Q: How does an antibody hold a surface where greasy side chains lie among acidic ones and glycine-rich loops, so that covering the former risks stripping water from the latter? The target is L-rhamnose mutarotase from Sphingomonadaceae, and the binder is an antibody Fv, numbered sequentially along each chain.

Target: MTNSKRLCLALDLRDDAAAIAEYDRIHAAGAVPAPVNANLRSAGIIDMEIWRVANRLVMICEVTETFDGFGQADHSNAEIRAWDVLTSSLQSPIDGADAVGWAEMRRVYNLADQA

Starting Fv: VH: QVQLQESGAELVRPGASVKLSCKASGYTFTFNAMNWVKQRPGQGLEWIGNIKPGKGITNYNQKFKDKATLTVDKSSNTAYIQLSSPTSEDSAVYYCTRLFFQYAYWGQGTTLTVSA VL: DIQLTQSPALMSASPGEKVTMTCSASSSVGPMYWYQQKPRSSPKPWIYLDSLLNSGVPARFSGSGSGTSYSLTISSMEAEDAATYYCQQRHSGRYTFGGGTKLELK

In silico complex, binder last:
Amino acid sequence: MTNSKRLCLALDLRDDAAAIAEYDRIHAAGAVPAPVNANLRSAGIIDMEIWRVANRLVMICEVTETFDGFGQADHSNAEIRAWDVLTSSLQSPIDGADAVGWAEMRRVYNLADQA
Amino acid sequence: QVQLQESGAELVRPGASVKLSCKASGYTFTFNAMNWVKQRPGQGLEWIGNIKPGKGITNYNQKFKDKATLTVDKSSNTAYIQLSSPTSEDSAVYYCTRLFFQYAYWGQGTTLTVSA
Amino acid sequence: DIQLTQSPALMSASPGEKVTMTCSASSSVGPMYWYQQKPRSSPKPWIYLDSLLNSGVPARFSGSGSGTSYSLTISSMEAEDAATYYCQQRHSGRYTFGGGTKLELK
């Protein structure tokens, strides 16, 4: 059995209707460049969903033991670099967070821990 | 919030092995690589290498492959760098740093002095 | 192995002056990252993805470049900008820093 872990991350979009609409559009099914998707899988990500309400994003992903937080990822591919620049231009750090980008969320409740 | 708390300053004699630590909090330690960076007084930054804590997989800058050994203790969320046979060339500040997506988080640094 | 060369190694600027420093790569890299470091402090992430400013970085800073040539610009020098600036590339899982540009207040 391969060890895996669910990660939950938060980030905001710029609070700008055009930026929010653009984010939804470029992440629609079939819209993301194939090399971007392949890079995510090769980085040890088994599954990833991004959810939005207003300008708030939540990423829920499942990662394997090989996941390195993208610190070792090779960004030599120009399409991947362009994607990173595009998505970063629509995003905004969460107020009060110490992170520039995606912040890992702390689980504060788990029903299973309640016996 | 992400915090990387490094061990305190060290003064060692040449040849006495030394191990510096970096305690991580605020993120999932076992699923995120930890990097180490060296800075000699008045000099620039040098990447030493990193370690993926899950399976202890390491990647070293060739310059440091015979000098540094990176390890982790998953139960305490702590990364370590051990320096073999220290010389005066190893006197420096050692930083731990975490890369996540495009972003970097840095510890405060540990000063190592190797006495003559 | 990719080497980054920062120029100049040392420069001064008076308040209000435009400052430009460069980072040249031995082969094509990208994206470029920049750090600000003040004495007795760890490096602070400053510019990411060539040109995007980290949170809290003043708008007078900008980054540009592609391929082998990158720059960091301060449109109008302020006293608090005196620091050493490092570029960093992350190509092929091997990280390289430039030698730094020390910027002093004249």
């Amino acid at each position: 059995m391969t060890n895996s872990k669910r990660l939950c991350l938060a980030l905001d979009l710029r609070d700008d209707a055009a930026a929010i609409a653009e984010y939804d559009r470029i992440h629609a099914a079939g819209a993301v460049p194939a090399p971007v998707n392949a890079n995510l899988r090769s980085a040890g990500i088994i599954d990833m969903e991004i959810w939005r309400v207003a300008n708030r994003l939540v990423m829920i992903c499942e990662v394997t033991e090989t996941f390195d937080g993208f610190g070792q990822a090779d960004h030599s591919n120009a399409e991947i670099r362009a994607w990173d620049v595009l998505t970063s231009s629509l995003q905004s750090p969460i107020d009060g967070a110490d992170a520039v980008g995606w912040a890992e969320m702390r689980r504060v409740y788990n029903l299973a821990d309640q016996a | 919030q992400v915090q990387l708390q490094e061990s305190g300053a060290e003064l060692v004699r040449p040849g006495a092995s030394v191990k510096l630590s970096c305690k991580a909090s605020g993120y999932t330690f076992t699923f995120n690589a930890m990097n180490w960076v060296k800075q000699r007084p008045g000099q620039g930054l040098e990447w030493i290498g990193n370690i993926k804590p899950g399976k202890g997989i390491t990647n070293y800058n060739q310059k440091f492959k015979d000098k540094a050994t990176l390890t982790v203790d998953k139960s305490s969320n702590t990364a370590y760098i051990q320096l073999s046979s220290p010389t005066s060339e190893d006197s420096a500040v050692y930083y731990c740093t975490r890369l996540f997506f495009q972003y970097a988080y840095w510890g405060q640094g540990t000063t190592l002095t190797v006495s003559a | 192995d990719i080497q980054l060369t920062q120029s100049p190694a040392l420069m001064s600027a008076s308040p209000g002056e435009k400052v430009t420093m460069t980072c040249s790569a031995s082969s094509s890299v990208g994206p470029m990252y920049w750090y600000q470091q003040k004495p007795r402090s760890s490096p602070k992430p400053w510019i990411y993805l060539d040109s995007l400013l980290n949170s809290g970085v003043p708008a007078r800073f900008s980054g540009s470049g592609s391929g082998t040539s990158y720059s960091l610009t301060i449109s109008s020098m302020e006293a608090e900008d005196a620091a050493t600036y490092y570029c960093q590339q992350r190509h092929s899982g091997r990280y390289t820093f430039g030698g730094g540009t020390k910027l002093e207040l004249k």

A: It has to match nonpolar surfaces while leaving polar groups a partner or access to water. Every structure and binding effect discussed here is computed rather than measured. Each mutant is compared with the template, meaning the best design so far.

Q: Heavy-chain L99, in CDR-H3, rests against target G71. Hypothetically, would L99F make binding worse or better?

A: Worse, by prediction. The mutant has no reliable placement on the target. A rigid ring may be too bulky so close to the target's backbone.

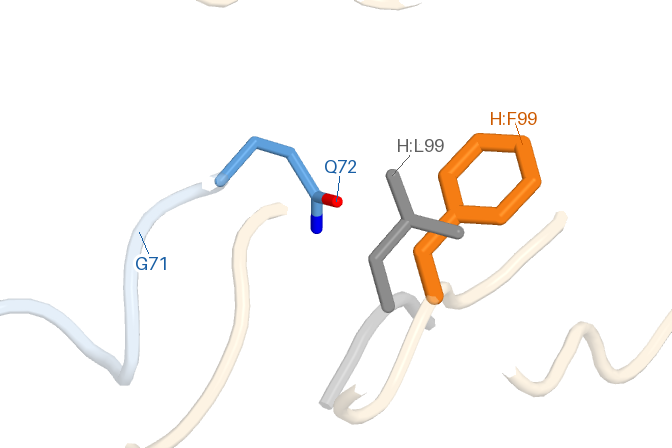
Heavy-chain L99F near target G71 and Q72, with the old side chain gray, the new one orange and target residues blue. Throughout, dashed lines are the polar contacts of just the one model drawn; only those that persist from model to model count as bonds in the text.

Q: Light-chain P31, in CDR-L1, lies against target H75 and R81. How would you describe the impact of P31N?

A: Strongly negative, most likely. The modelled complex is too uncertain to read contacts from. A polar amide plausibly makes a poor substitute for proline's nonpolar surface.

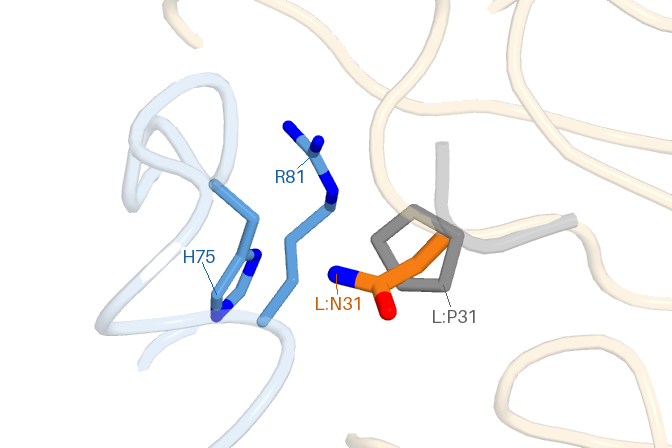
Light-chain P31N, overlaid on the template's pose, with target H75 and R81.

Q: Light-chain L49, in CDR-L2, contacts D84 and V85 on a target helix. What does L49V do to the strength of the complex?

A: It is predicted to weaken it, leaving the docking uncertain. Valine is also nonpolar, but it is shorter and may not reach the helix.

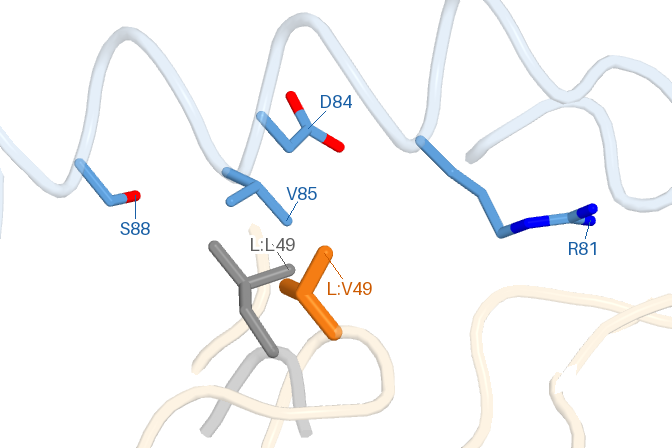
Light-chain L49V with target R81, D84, V85 and S88.

Q: Heavy-chain N50, in CDR-H2, only grazes target Q72. Is the N50Q mutant a stronger binder?

A: No, it is expected to bind about as well, so the template stays. The longer amide hydrogen-bonds to target Q72, but heavy-chain N32 loses its bond to the backbone of target D68. The gain and loss may cancel.

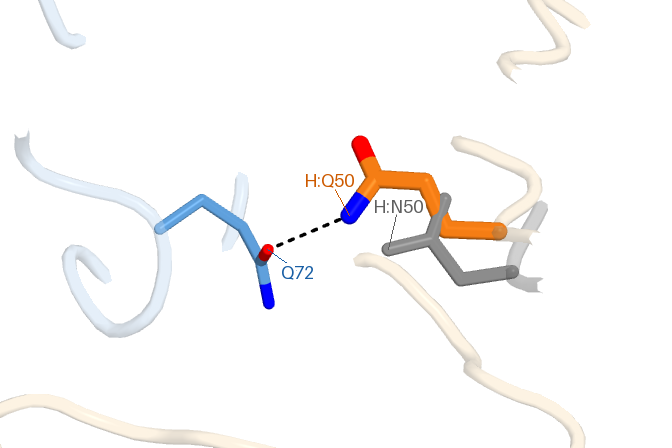
Heavy-chain N50Q with target Q72.

Q: Light-chain S55, in CDR-L2, has no consistent contact with the target. Would S55L strengthen the binder's grip?

A: Yes, it strengthens predicted binding, and this mutant becomes the template. Leucine settles against target D98 and A99, probably covering loop surface that serine cannot reach. Elsewhere, heavy-chain F31 gains target L7 and F67 while losing T64, heavy-chain T28 leaves target K5, and heavy-chain N32 loses its bond to target D68.

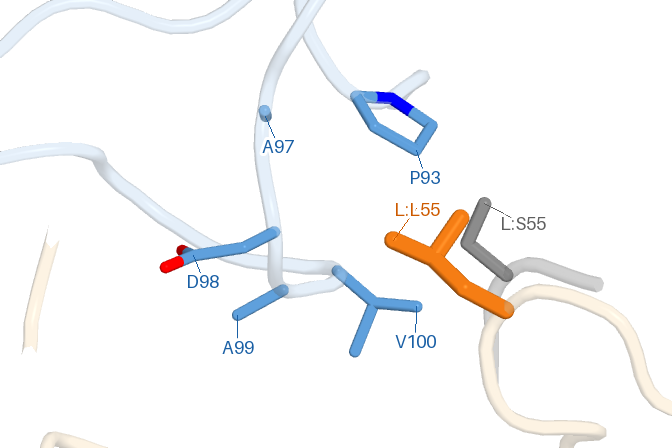
Light-chain S55L with target P93, D98, A99 and V100.

Q: Heavy-chain F101, in CDR-H3, nestles among target L9, F70 and W102. Hypothetically, would F101S make binding worse or better?

A: Far worse, as computed, with no dependable bound arrangement. Serine is presumably too small and polar to replace a ring in this hydrophobic cluster.

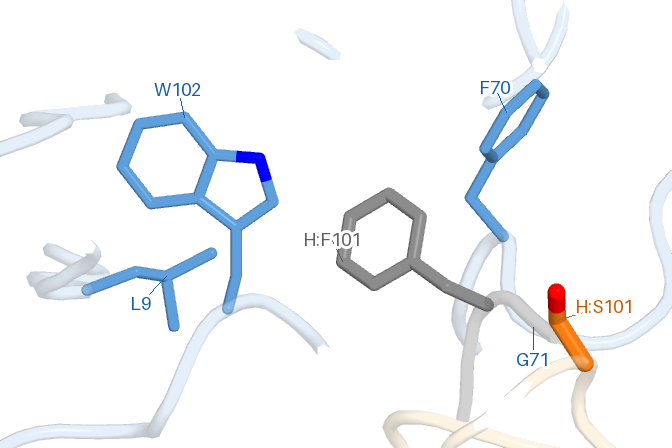
Heavy-chain F101S, overlaid on the template's pose, with target L9, F70 and W102.

Q: Heavy-chain K55, in CDR-H2, only brushes target T66 and D68 in this template. How would you describe the impact of K55I?

A: Strongly negative, the prediction says, and the Fv's position becomes unclear. Such faint contacts don't explain that. Lysine's charge may matter near target E65 and D68, since it forms a salt bridge with E65 in the starting design.

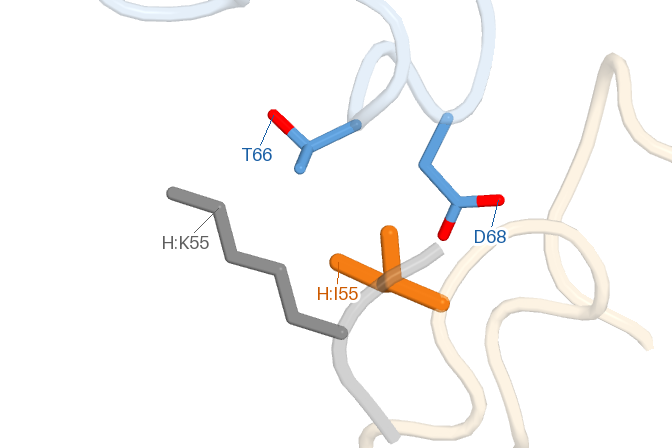
Heavy-chain K55I with target T66 and D68.

Q: Take that same lysine together with light-chain S92, in CDR-L3, which grazes target D74. What does heavy-chain K55T + light-chain S92N do to the strength of the complex?

A: It greatly weakens the modelled complex, and no new contacts can be trusted. Losing the positive charge again could be the cause, but the two edits' effects cannot be separated.

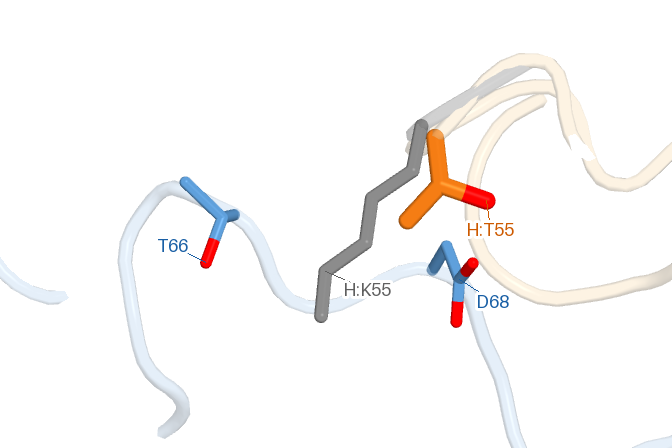
Heavy-chain K55T, overlaid on the template's pose, with target T66 and D68.

Q: Heavy-chain F31, in CDR-H1, presses on target L7 and F67, and its backbone hydrogen-bonds to that of target G69 and F70. Is the F31R mutant a stronger binder?

A: No, it is predicted to be much weaker, with no settled placement. Arginine probably brings a charge onto a nonpolar patch that suits a phenyl ring.

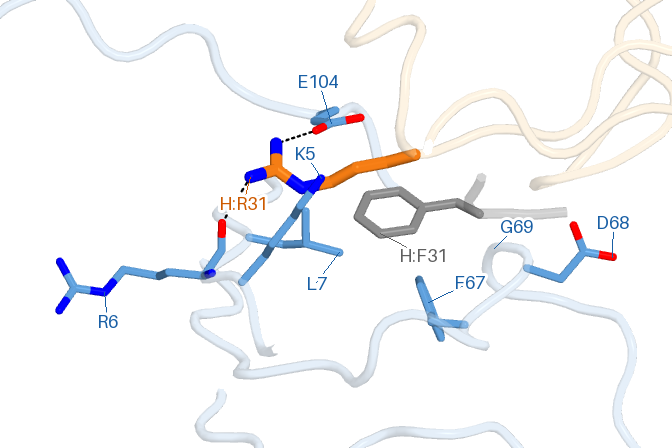
Heavy-chain F31R with target K5, L7, F67 and G69.

Q: Heavy-chain N35, in CDR-H1, makes no lasting target contact. Would N35V strengthen the grip?

A: No, it weakens the computed grip. Valine makes no lasting contact either. Heavy-chain K55 gains target T66, while light-chain Y48 loses target V100. The effect seems indirect, perhaps through how the binding loops are supported.

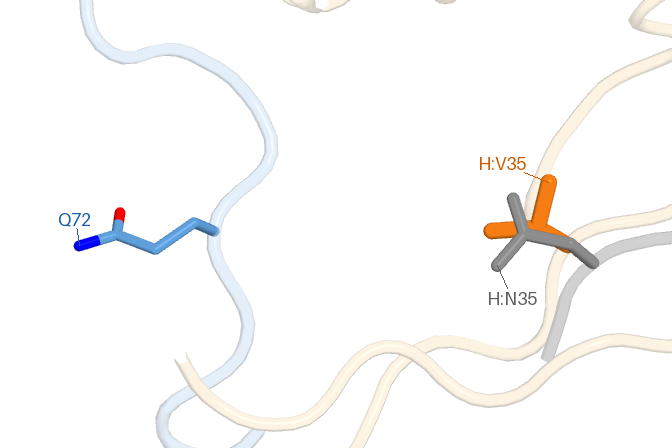
Heavy-chain N35V with target Q72.

Q: Return to heavy-chain F101, against target L9, F70 and W102. Hypothetically, would F101Y make binding worse or better?

A: Far worse in the prediction, which offers no convincing docked structure. Tyrosine adds only a hydroxyl, so the cluster may lack room or a partner for it. Together with the serine result, this suggests a need for a wholly nonpolar side chain.

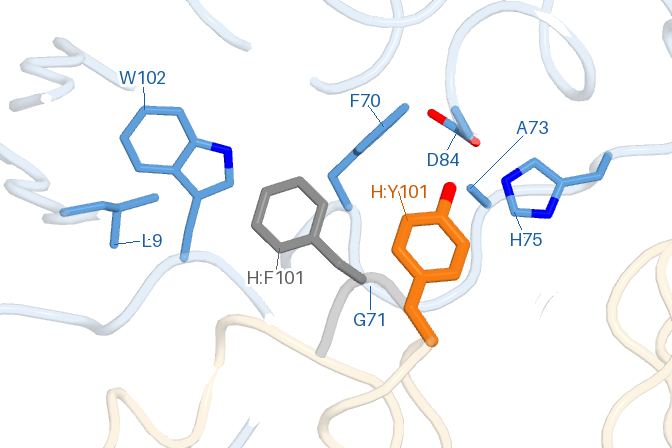
Heavy-chain F101Y, overlaid on the template's pose, with target L9, F70, H75 and W102.

Q: Heavy-chain Q102, in CDR-H3, hydrogen-bonds to target H75, and light-chain L52, in CDR-L2, skims target S88. How would you describe the impact of heavy-chain Q102Y + light-chain L52F?

A: Strongly positive for predicted binding, and both edits enter the template. The tyrosine lies against target D84 and hydrogen-bonds to it, while the phenylalanine covers target V85, S88 and S89. The larger rings plausibly fit the helix more fully, though neither edit can be credited alone.

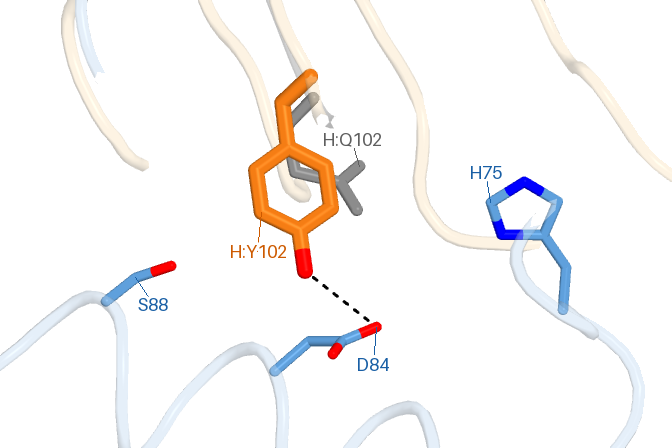
Heavy-chain Q102Y with target H75, D84 and S88.

Q: Light-chain L55 now touches target P93, D98, A99 and V100. What does L55G do to the strength of the complex?

A: It is expected to weaken it sharply. Glycine keeps only a faint touch on target V100, and heavy-chain K52 loses its salt bridge to target D68. New contacts from heavy-chain Y103 to target G101 and heavy-chain Y105 to target D98 don't compensate. Both glycine and serine trail leucine, so nonpolar bulk probably matters here.

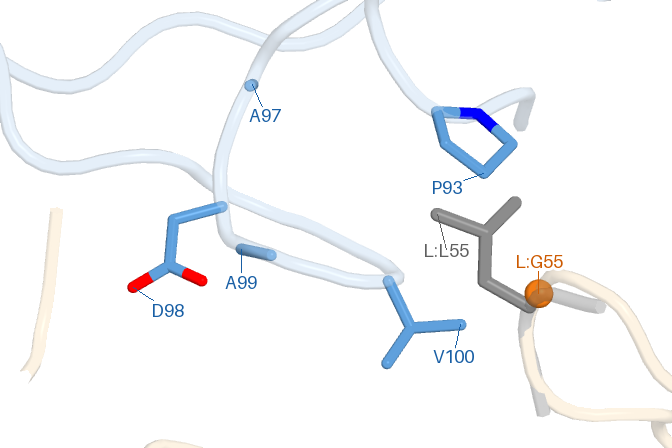
Light-chain L55G with target P93, D98, A99 and V100.

Q: Heavy-chain Y103, in CDR-H3, leans on target A99 and V100. Is the Y103Q mutant a stronger binder?

A: No, it is modelled to bind about as well, and the template keeps tyrosine. Glutamine retains those contacts and adds a hydrogen bond to the backbone of target V100, so the ring appears dispensable.

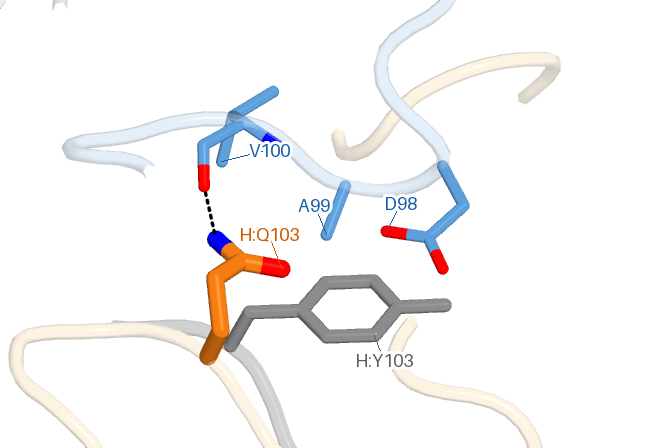
Heavy-chain Y103Q with target D98, A99 and V100.

Q: Light-chain N54, in CDR-L2, just reaches target V100, and light-chain R90, in CDR-L3, has no regular target contact. Would N54V + R90T strengthen the grip?

A: No, the predicted grip weakens. Valine sits against target V100 and threonine grazes target Q72. However, the heavy-chain K52 salt bridge to target D68 disappears, light-chain L55 loses target D98, and light-chain H91 loses target S76. Those losses may outweigh the gain, and either edit could be responsible.

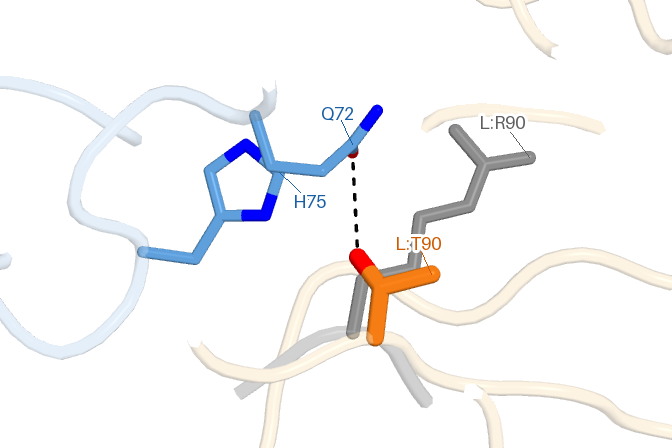
Light-chain R90T with target Q72 and H75.

Q: Light-chain P31 rests on target H75 in this template. Hypothetically, would P31F make binding worse or better?

A: Better, by prediction, and it joins the template. The ring keeps target H75 and extends to R81 and V85, although light-chain D50 loses a salt bridge to target R81 and light-chain H91 leaves target S76. Given the asparagine result, this position seems to reward broad nonpolar surface.

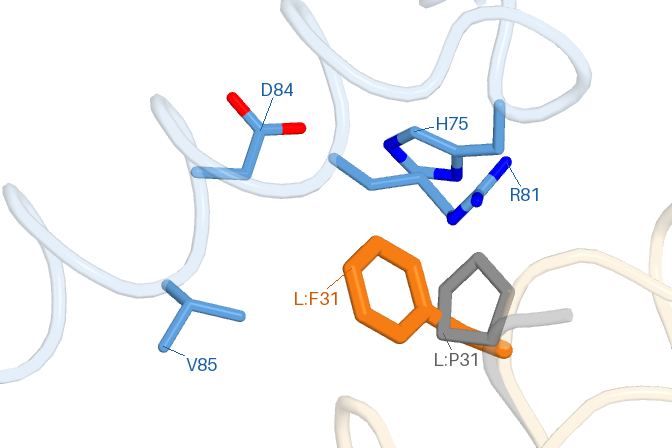
Light-chain P31F with target H75, R81, D84 and V85.

Q: Heavy-chain K52, in CDR-H2, lies against target D68 and forms a salt bridge with it. How would you describe the impact of K52N?

A: Negligible, most likely, so lysine stays. The modelled asparagine hydrogen-bonds to target D68, which may make up for the salt bridge.

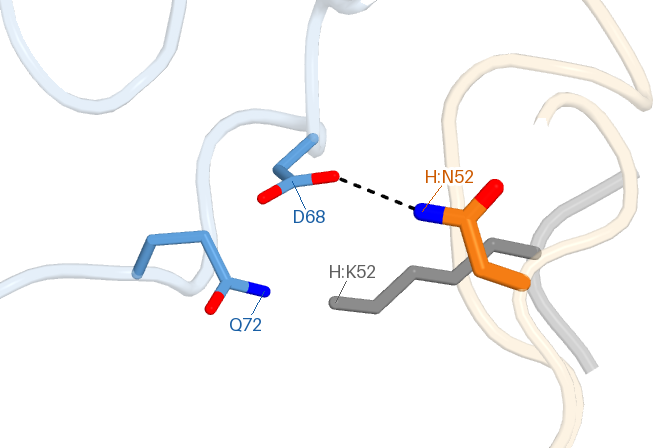
Heavy-chain K52N with target D68 and Q72.

Q: Which design comes out best overall?

A: The one with heavy-chain Q102Y and light-chain P31F + L52F + S55L. It is predicted to bind far better than the start, and its interface is modelled with confidence.

Final Fv: VH: QVQLQESGAELVRPGASVKLSCKASGYTFTFNAMNWVKQRPGQGLEWIGNIKPGKGITNYNQKFKDKATLTVDKSSNTAYIQLSSPTSEDSAVYYCTRLFFYYAYWGQGTTLTVSA VL: DIQLTQSPALMSASPGEKVTMTCSASSSVGFMYWYQQKPRSSPKPWIYLDSFLNLGVPARFSGSGSGTSYSLTISSMEAEDAATYYCQQRHSGRYTFGGGTKLELK

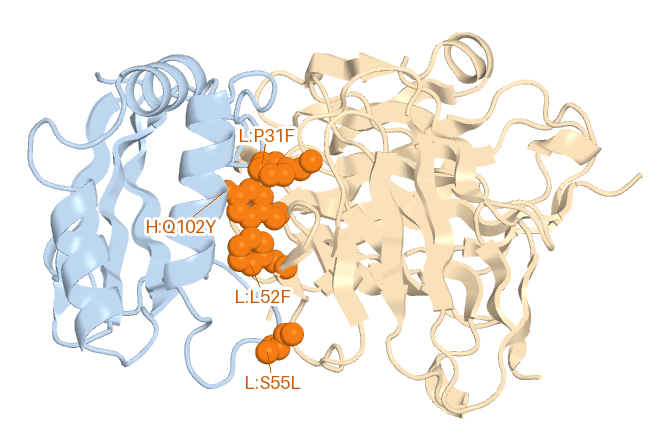
The whole final complex, with the target pale blue, the binder pale orange and side chains that differ from the start as orange spheres.

Q: What does this target want from a binder?

A: The predictions favor phenylalanine at heavy-chain 101, against target L9, F70 and W102, and at heavy-chain 31, against target L7 and F67. Along the target helix from R81 to S89 they favor aromatic rings: light-chain F31, and the pair of heavy-chain Y102 and light-chain F52. Leucine suits light-chain 55, by the target's D98 loop. Near the acidic E65 and D68 of the target, they favor lysine at heavy-chain 55, whereas heavy-chain 52 accepts lysine or asparagine. Heavy-chain 103 takes tyrosine or glutamine.

They disfavor polar or charged replacements for heavy-chain F31 and F101, down to an added hydroxyl on the latter, and asparagine at light-chain 31. They also argue against shortening light-chain L49 or L55, enlarging heavy-chain L99 to a ring, or putting valine at heavy-chain 35.